# Nanobody substitutions against ribosomal protein uL30m

The target is large ribosomal subunit protein uL30m.

Target sequence: MSFFRITLHRSAIGLPTRTRSVLQALGLRRRCQTVFHPVSPQFAGMIFKVKELVRVEEVEHALTKTEMQDERRPEPGFYLEKAVPR

Starting nanobody, numbered sequentially along the chain: QVQLQESGGGLVQAGGSLRLSCTTSGFTSGVYFISWFRQAPGEEREFVGAIRGSSGVTDYADSVKGRFTISRDNAKNTFYLQMNSLKTEDTAVYYCAKLVFPPYGSGRGQEEYWGQGTQVTVSS

Predicted structure:
């Protein structure tokens, strides 16, 4: 079963109540939040209503909270000149 | 390149039926839906229904549920919108669209491709 990986990349501040309600139904409350929903025409329709606000990609598995935290963690080589802990 | 072409529009009496076709071409990766939208003059484009390309699962707007049916042919190149029990408020230009959700890691977000539209007019 495939999932939509949906990330809110723009603020909903100042948008109509109907748009904010769709975001709330998707579980998107803050910018840069990512949620997962099963691929379905119902969720595709909801995504269409907020298409300018979200980035949506297909994944085979929904990530757990721990997996999402690990995915966001910077790799050690990303930080220039950062000292390695002992 | 993904291309879409609608056909089958026309004039029909209220209570009648009409079948629209959407022929698609071009390769896509990831999950895709063929969706029907409609737009009456002076109004915003309205979602009518969608079918998932791989599974054939459908969903419809409440205003057309029970009257409209989306289907596809075996080759998955042509998608249909069967419209029954038509009402004057169904009068609009009907568009098919391909909504594509690429695999994570592809560097691409959701994509949409639109046909040029076909006129449906329902007379009283």
């Amino acid at each position: 079963m495939s999932f939509f990986r949906i990330t809110l990349h723009r603020s909903a501040i100042g948008l109509p109540t109907r748009t904010r309600s769709v975001l709330q139904a998707l579980g998107l409350r803050r910018r840069c939040q990512t949620v997962f929903h099963p691929v379905s025409p119902q969720f595709a329709g909801m995504i269409f209503k907020v298409k300018e606000l979200v980035r949506v990609e297909e994944v085979e598995h929904a990530l757990t909270k721990t997996e999402m935290q690990d995915e966001r963690r910077p790799e050690p080589g990303f930080y220039l000149e950062k000292a390695v802990p002992r | 390149q993904v291309q879409l072409q609608e056909s089958g529009g026309g004039l029909v009496q209220a209570g009648g039926s009409l079948r629209l076709s959407c022929t698609t071409s071009g390769f896509t990766s990831g999950v895709y839906f063929i969706s029907w939208f409609r737009q009456a003059p002076g109004e915003e484009r309205e979602f009518v229904g969608a079918i998932r390309g791989s599974s054939g699962v459908t969903d419809y707007a409440d205003s057309v549920k029970g009257r409209f049916t989306i289907s596809r042919d075996n080759a998955k190149n042509t998608f249909y919108l069967q419209m029954n029990s038509l009402k004057t408020e169904d009068t609009a230009v009907y568009y098919c669209a391909k909504l594509v959700f690429p695999p994570y890691g592809s560097g691409r977000g959701q994509e949409e491709y639109w046909g040029q539209g076909t006129q449906v007019t329902v007379s009283s």

All structures and binding outcomes here are computed, and none has been measured.

## Round 1: R52I, P102D, P103R and Y104G

The starting nanobody is the first incumbent, the design to beat. Its Arg52, in CDR2, rests against target Val39. In CDR3, Pro102 and Tyr104 form backbone-to-backbone hydrogen bonds with target Glu58, Pro103 only grazes the surface, and Tyr104 also lies against target Arg5, Glu57 and Val59.

As far as predicted binding goes, this set is severely detrimental. The variant cannot be placed reliably on the target, and the four substitutions cannot be judged separately.

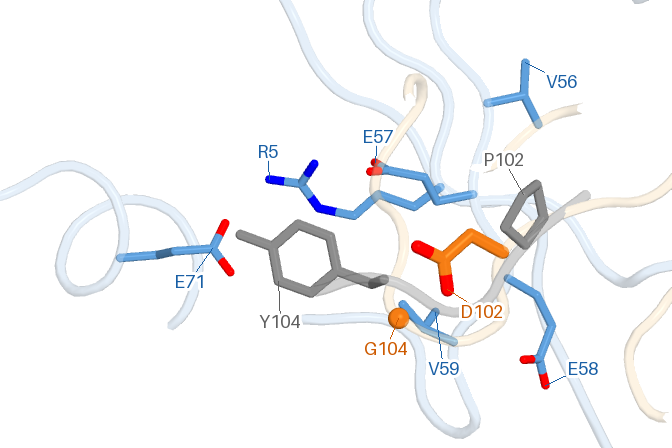
Y104G and P102D, overlaid on the incumbent's pose near target Arg5, Glu57 and Glu58, with old side chains gray, new ones orange and target residues blue. In every panel, a dashed line is a polar contact in that particular model; only those that persist from model to model count as bonds in the text.

## Round 2: R52V, Y104F, G109P and Q110Y

The binder changes at Arg52 and Tyr104 again, and further along CDR3. There, Gly109 brushes target Arg55 and Val56, while Gln110 hydrogen-bonds to the backbone of target Lys51, Val54 and Val56.

What follows for predicted binding is impairment. No trustworthy pose emerges, so contacts cannot identify the cause.

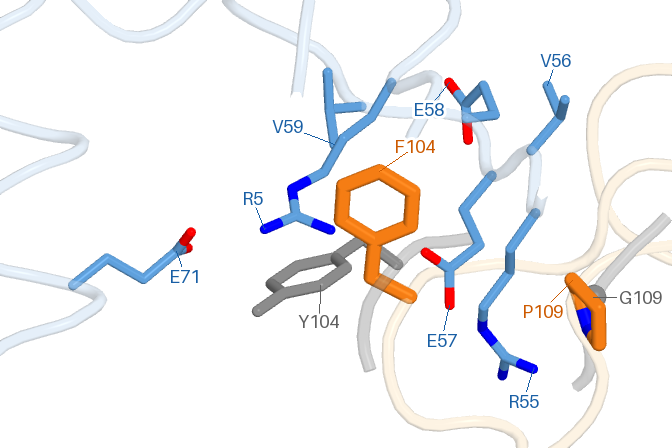
Y104F and G109P, overlaid on the incumbent's pose beside target Arg5 and Arg55 through Val59.

## Round 3: Y104R

Arginine replaces the binder tyrosine that covers target Arg5, Glu57 and Val59. In the model, this variant behaves as a binder roughly equivalent to the incumbent, which stays.

Arg104 keeps that packing and the backbone bond, and adds salt bridges to target Glu57 and Glu71. It also brings a positive charge close to target Arg5, which may cancel the benefit.

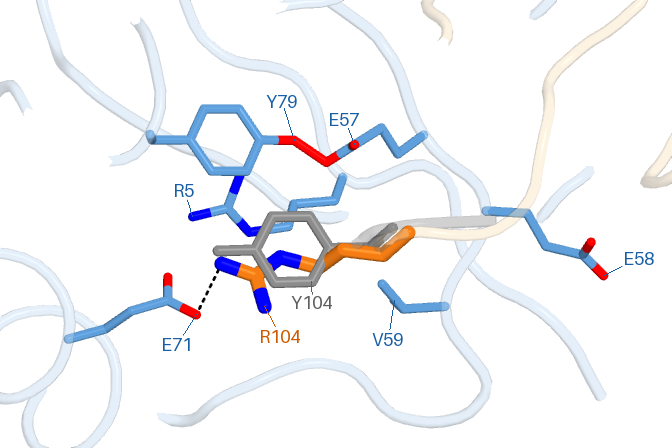
Y104R with target Arg5, Glu57, Val59 and Glu71.

## Round 4: Y104H

When histidine is introduced in place of the same Tyr104, predicted binding is left essentially unchanged, so tyrosine is retained.

His104 still reaches target Arg5, Glu57 and Val59, keeps the backbone bond and gains a hydrogen bond to Glu57. A smaller ring apparently covers this patch adequately.

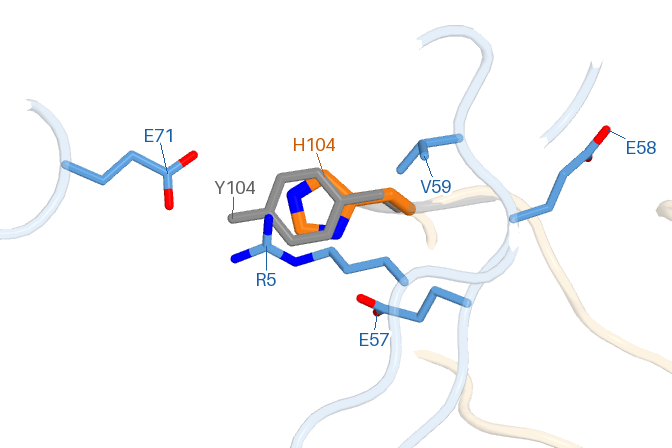
Y104H beside target Arg5, Glu57, Glu58 and Val59.

## Round 5: T58S, P102A, G105H and G109Q

Binder Pro102 bonds to the backbone of target Glu58. The others touch only lightly: Thr58 at target Pro41 and Gln42, Gly105 at target Glu57, and Gly109 at target Arg55 and Val56. Taken together, the substitutions appear to disfavor binding in the model.

Ala102 keeps the backbone bond, Gln109 meets target Arg55, and binder Glu44 reaches target Arg18. However, binder Val31 leaves target Val39, and Gln110 loses its backbone pairing with target Val56. Giving up proline's rigidity could loosen the loop, though nothing here isolates that effect.

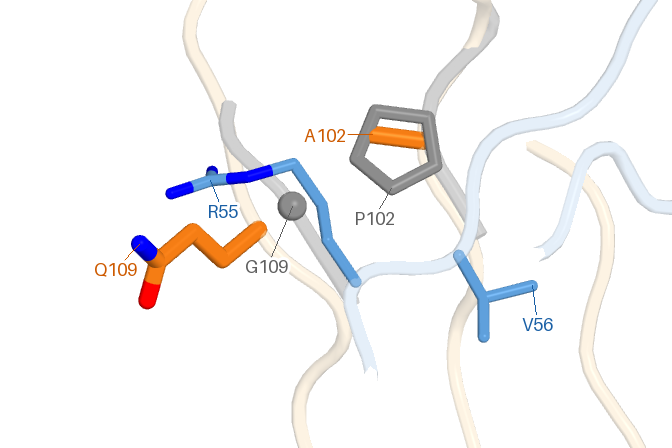
P102A and G109Q with target Arg55 and Val56.

## Round 6: V31K

Val31, in CDR1, sits against target Val39 and Glu58. What V31K does, basically, is reduce predicted binding.

Lys31 stays on Glu58 and hydrogen-bonds to target Ser2, while binder Arg52 gains a salt bridge to Glu58. The Val39 contact disappears, suggesting that the new polar interactions do not repay the lost hydrophobic packing.

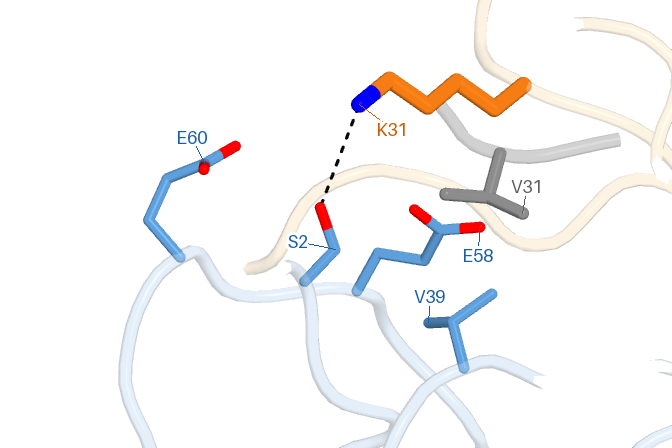
V31K among target Ser2, Val39, Glu58 and Glu60.

## Round 7: R52T

Binder Arg52 also leans on target Val39. As far as modelled binding goes, replacing it with threonine is highly detrimental.

There is no dependable pose to inspect. A short, branched side chain may lack the reach of arginine's flexible stem, which would also fit the isoleucine and valine variants of rounds 1 and 2.

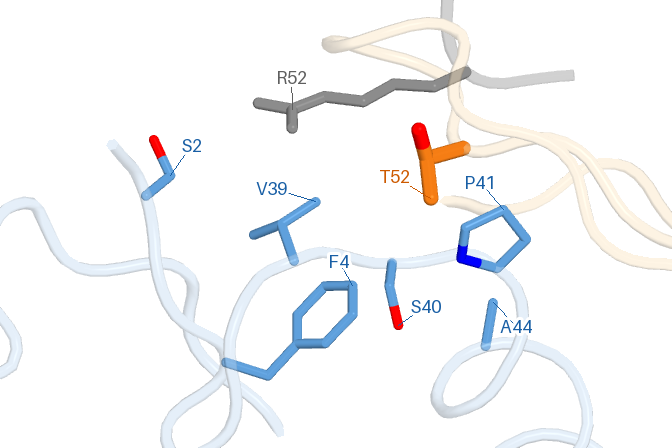
R52T with target Phe4, Val39, Ser40 and Pro41.

## Round 8: T58L, D59S, Y104N and R108W

The binder changes in two loops. In CDR2, Asp59 rests on target Pro41 and Gln42, which Thr58 just skims. In CDR3, Tyr104 covers the patch around target Glu57, and the Arg108 backbone hydrogen-bonds to target Arg55.

What follows is a large predicted impairment. With the pose unresolved, no individual substitution can be blamed.

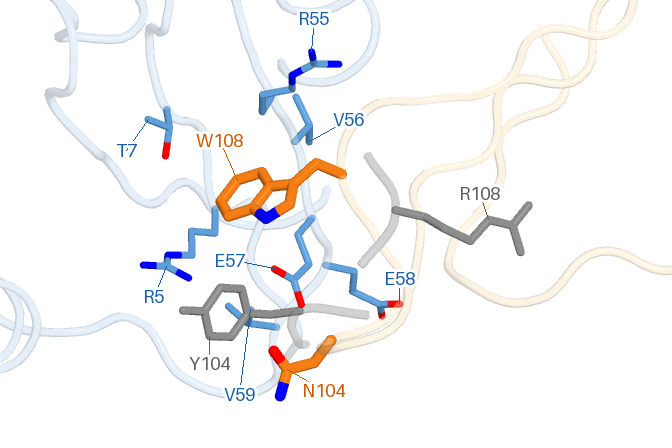
Y104N and R108W along target Arg55 through Val59.

## Round 9: G109Q

Binder Gly109, in marginal contact with target Arg55 and Val56, becomes glutamine. The modelled variant behaves much like the incumbent and is not adopted.

Gln109 hardly engages Arg55. Its neighbor Gln110 now lies against that arginine, but loses its bond to target Lys51 and its backbone pairing with target Val56. Those bonds may therefore contribute little.

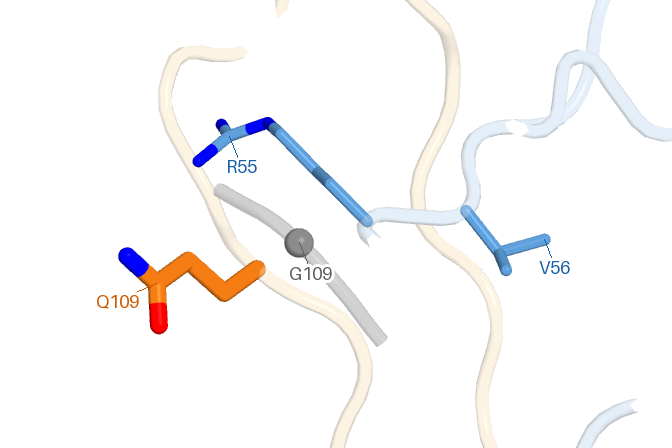
G109Q next to target Arg55 and Val56.

## Round 10: G109N

When asparagine replaces the same lightly engaged glycine, computed binding is essentially unchanged, and Gly109 stays.

Asn109 hydrogen-bonds to target Arg55, while binder Gln110 loses the same bonds as in round 9, plus its packing against target Val56. This looks like an even trade.

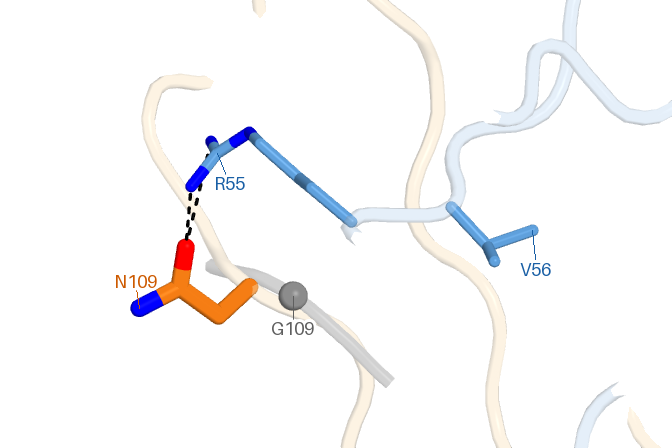
G109N next to target Arg55 and Val56.

## Round 11: P102D

Binder Pro102 pairs through its backbone with target Glu58. Taken on its own, P102D appears to disfavor binding strongly in the prediction.

The model finds no convincing placement. Aspartate plausibly both loosens the loop and puts negative charge beside target Glu57 and Glu58. Either would also be a liability in round 1.

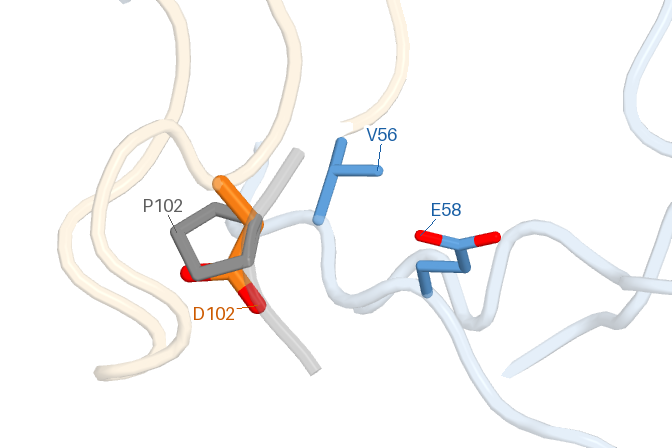
P102D with target Val56 and Glu58.

## Round 12: Y104P

Binder Tyr104 contributes both side-chain packing and a backbone bond to target Glu58. What Y104P does, basically, is cut predicted binding sharply.

No reliable pose results, but chemistry suggests a reason. Proline has no amide hydrogen to donate and restricts backbone angles, so it probably disrupts pairing with the target strand.

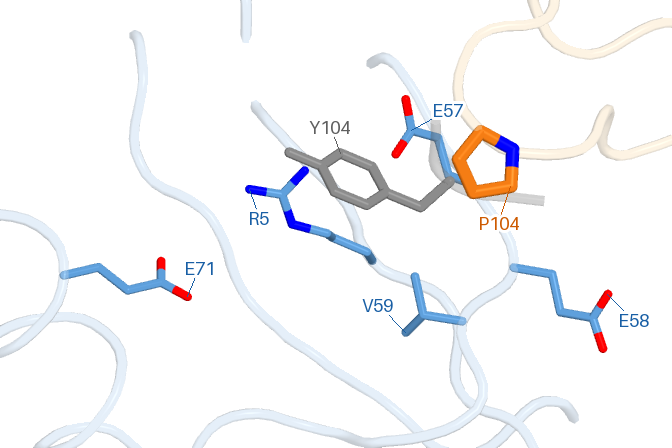
Y104P with target Arg5, Glu57, Glu58 and Val59.

## Round 13: Y104N

Asparagine replaces the binder ring lying across target Arg5, Glu57 and Val59. As far as computed binding goes, this is detrimental.

Asn104 keeps its backbone bond and touches Glu57 and Val59, but misses Arg5. Binder Arg108 also loses its bond to target Arg55. Arginine and histidine both reach Arg5, so the cost may come from losing packing with nothing to compensate.

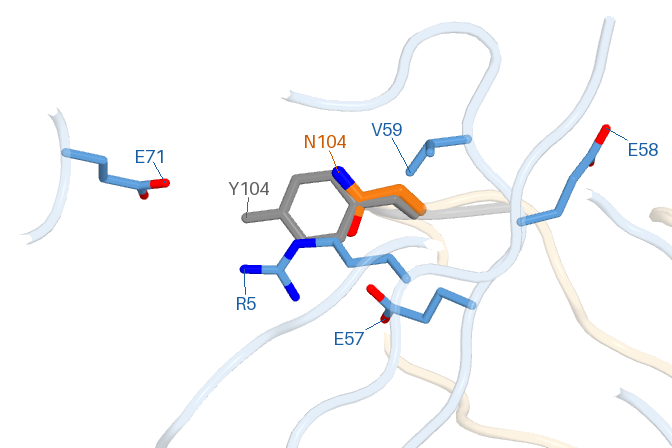
Y104N with target Arg5, Glu57, Glu58 and Val59.

## Round 14: Q110M

The binder is changed at Gln110, which hydrogen-bonds to the target backbone at Lys51, Val54 and Val56. What follows for predicted binding is enhancement, and the Q110M variant becomes the incumbent.

Met110 gives up those bonds and lies against target Lys51. Burying an amide means stripping away its water, so a flexible nonpolar side chain may suit this site better despite the lost hydrogen bonds.

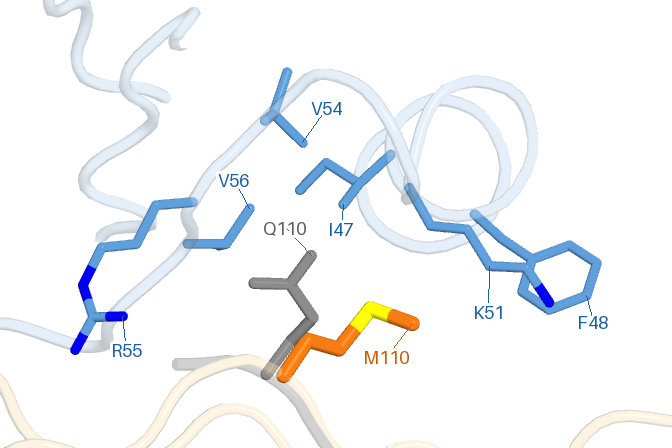
Q110M among target Ile47, Phe48, Lys51, Val54 and Val56.

## Round 15: F33Y

Phe33, in CDR1, nestles among target Phe4, Val39, Ser40, Pro41 and Ala44. Variant F33Y behaves as a badly compromised binder in the model.

Tyr33 gains a hydrogen bond to the Ser40 backbone and loses contact with Val39. The likely problem is fitting a hydroxyl into a snug, largely nonpolar site, although the contacts alone hardly explain so large a drop.

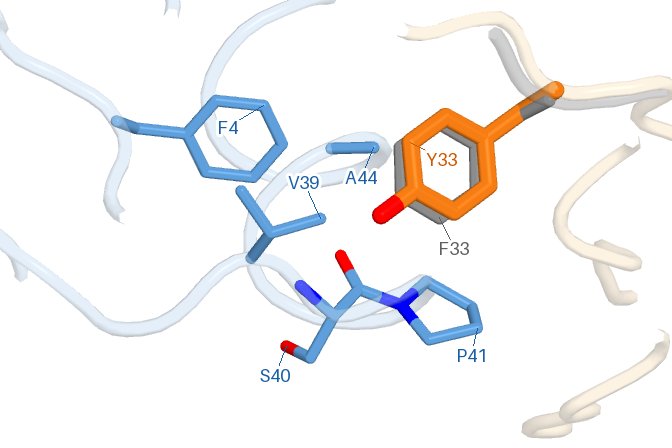
F33Y among target Phe4, Val39, Ser40, Pro41 and Ala44.

## Round 16: G109P

Binder Gly109 still only skims target Arg55 and Val56. When G109P is introduced into the incumbent, predicted binding is weakened.

Pro109 makes no consistent contact. Binder Tyr104 gains a hydrogen bond to target Glu71, but Arg108 loses its backbone bond to target Arg55. Since glutamine and asparagine are tolerated here in the starting design, proline's backbone constraint is a likelier cause than its size.

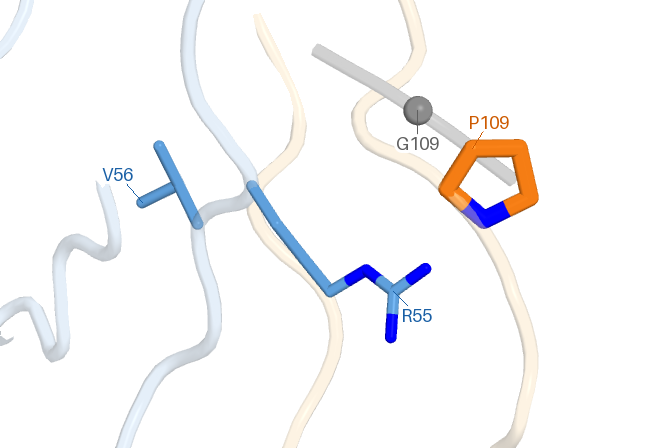
G109P beside target Arg55 and Val56.

## Round 17: V57S, L99W, P103R and Y104G

Val57, in CDR2, touches target Pro41, and Leu99, in CDR3, touches target Phe48. Binder Pro103 grazes target Glu57 and Glu58, while Tyr104 covers target Arg5, Glu57 and Val59. Taken as a group, these substitutions appear to favor binding in the model, and all four join Met110 in the new incumbent.

Ser57 keeps the Pro41 contact, Trp99 spreads across target Ala44, Gly45 and Phe48, and Arg103 forms a salt bridge with target Glu58. Gly104 retains only the backbone bond. Binder Arg108 loses its bond to target Arg55, and Met110 leaves target Lys51.

Broader helix coverage and the new charge pair may outweigh the lost tyrosine packing, but no substitution can take sole credit. P103R and Y104G also appear in round 1, a reminder that a losing set can contain usable substitutions.

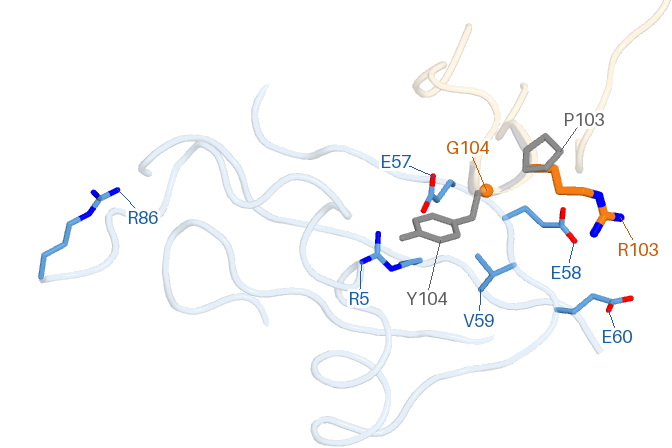
Y104G and P103R near target Arg5 and Glu57 through Glu60.

## Round 18: E112D

Glu112, in CDR3, lies against target Lys51 and forms a salt bridge with it. What E112D does, basically, is boost predicted binding, so it is carried forward.

Asp112 keeps the salt bridge and now rests against target Phe48. Being one methylene shorter, it may hold the charge pair with less flexibility while fitting closer to the helix.

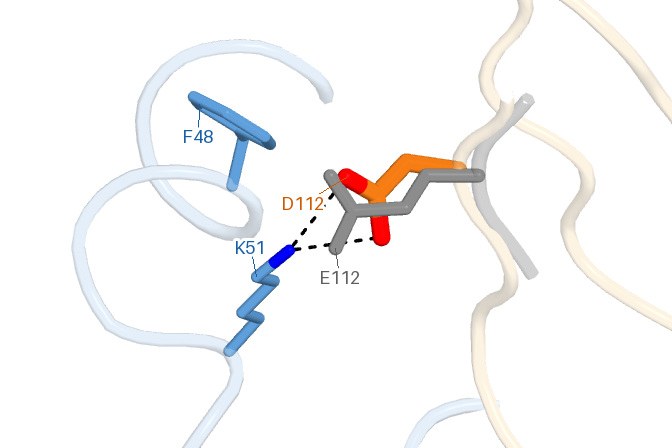
E112D with target Phe48 and Lys51.

## Round 19: F101I

Phe101, in CDR3, sits in a hydrophobic patch formed by target Phe4, Ala44, Ile47 and Val56. As far as predicted binding goes, F101I is severely detrimental, and phenylalanine stays.

Ile101 keeps Phe4 and Val56 but trades the helix contacts for target Glu57 and Glu58. Binder Met110 and Asp112 both leave target Phe48, although framework Phe47 picks up target Gly45. The aromatic ring probably spans the target's strands and helix in a way that isoleucine cannot.

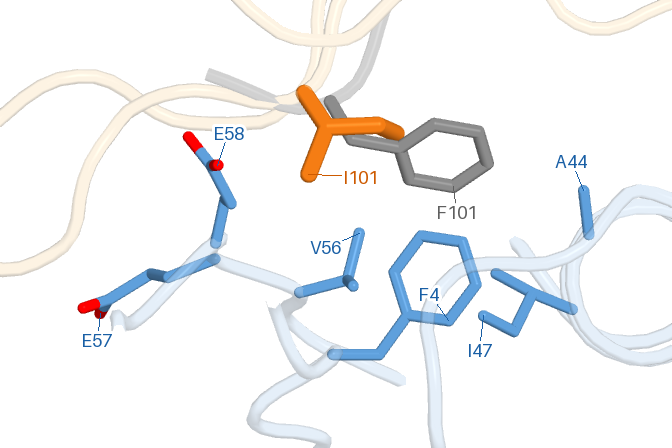
F101I among target Phe4, Ala44, Ile47 and Val56 through Glu58.

## The resulting design

The best design overall is the incumbent from round 18, carrying V57S, L99W, P103R, Y104G, Q110M and E112D. It is predicted to bind far better than the start, with a confidently modelled interface.

Final sequence: QVQLQESGGGLVQAGGSLRLSCTTSGFTSGVYFISWFRQAPGEEREFVGAIRGSSGSTDYADSVKGRFTISRDNAKNTFYLQMNSLKTEDTAVYYCAKWVFPRGGSGRGMEDYWGQGTQVTVSS

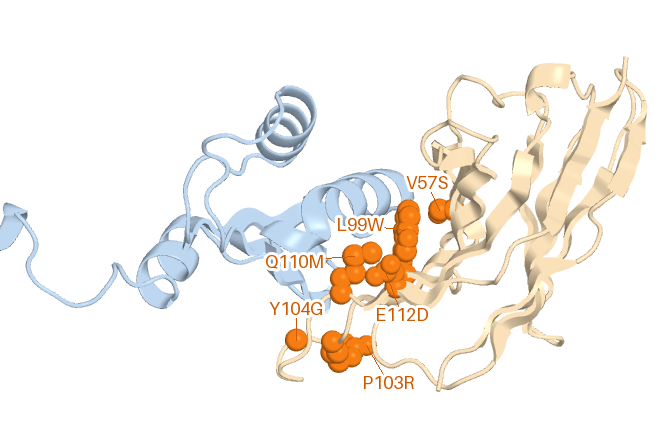
The whole final complex, with the target pale blue, the binder pale orange and side chains that differ from the start as orange spheres.

## What this target wants from a binder

The predictions favor an aromatic core, with binder Phe33 and Phe101 both against target Phe4 and Ala44. Beside it, they favor keeping binder Val31 and the long Arg52 on target Val39. Target Phe48 gathers mostly large nonpolar partners: binder Phe37, Trp99, Met110 and Trp114. Of these, only methionine at 110 is shown to help on its own.

Along the target strand, the models favor backbone pairing with Glu58 through binder positions 102 and 104. Proline suits 102, while 104 accepts tyrosine, histidine or arginine, and glycine alongside the other round 17 substitutions. Complementary charges complete the interface, with binder Arg103 at target Glu58 and Glu60, and the short, acidic Asp112 at target Lys51.

In the binder, the predictions disfavor lysine at 31, an added hydroxyl at 33, a short branched residue at 52, isoleucine at 101, aspartate at 102, and proline at 104 or 109. They give little reward for an extra hydrogen bond or salt bridge that comes at the expense of nonpolar packing around target Val39.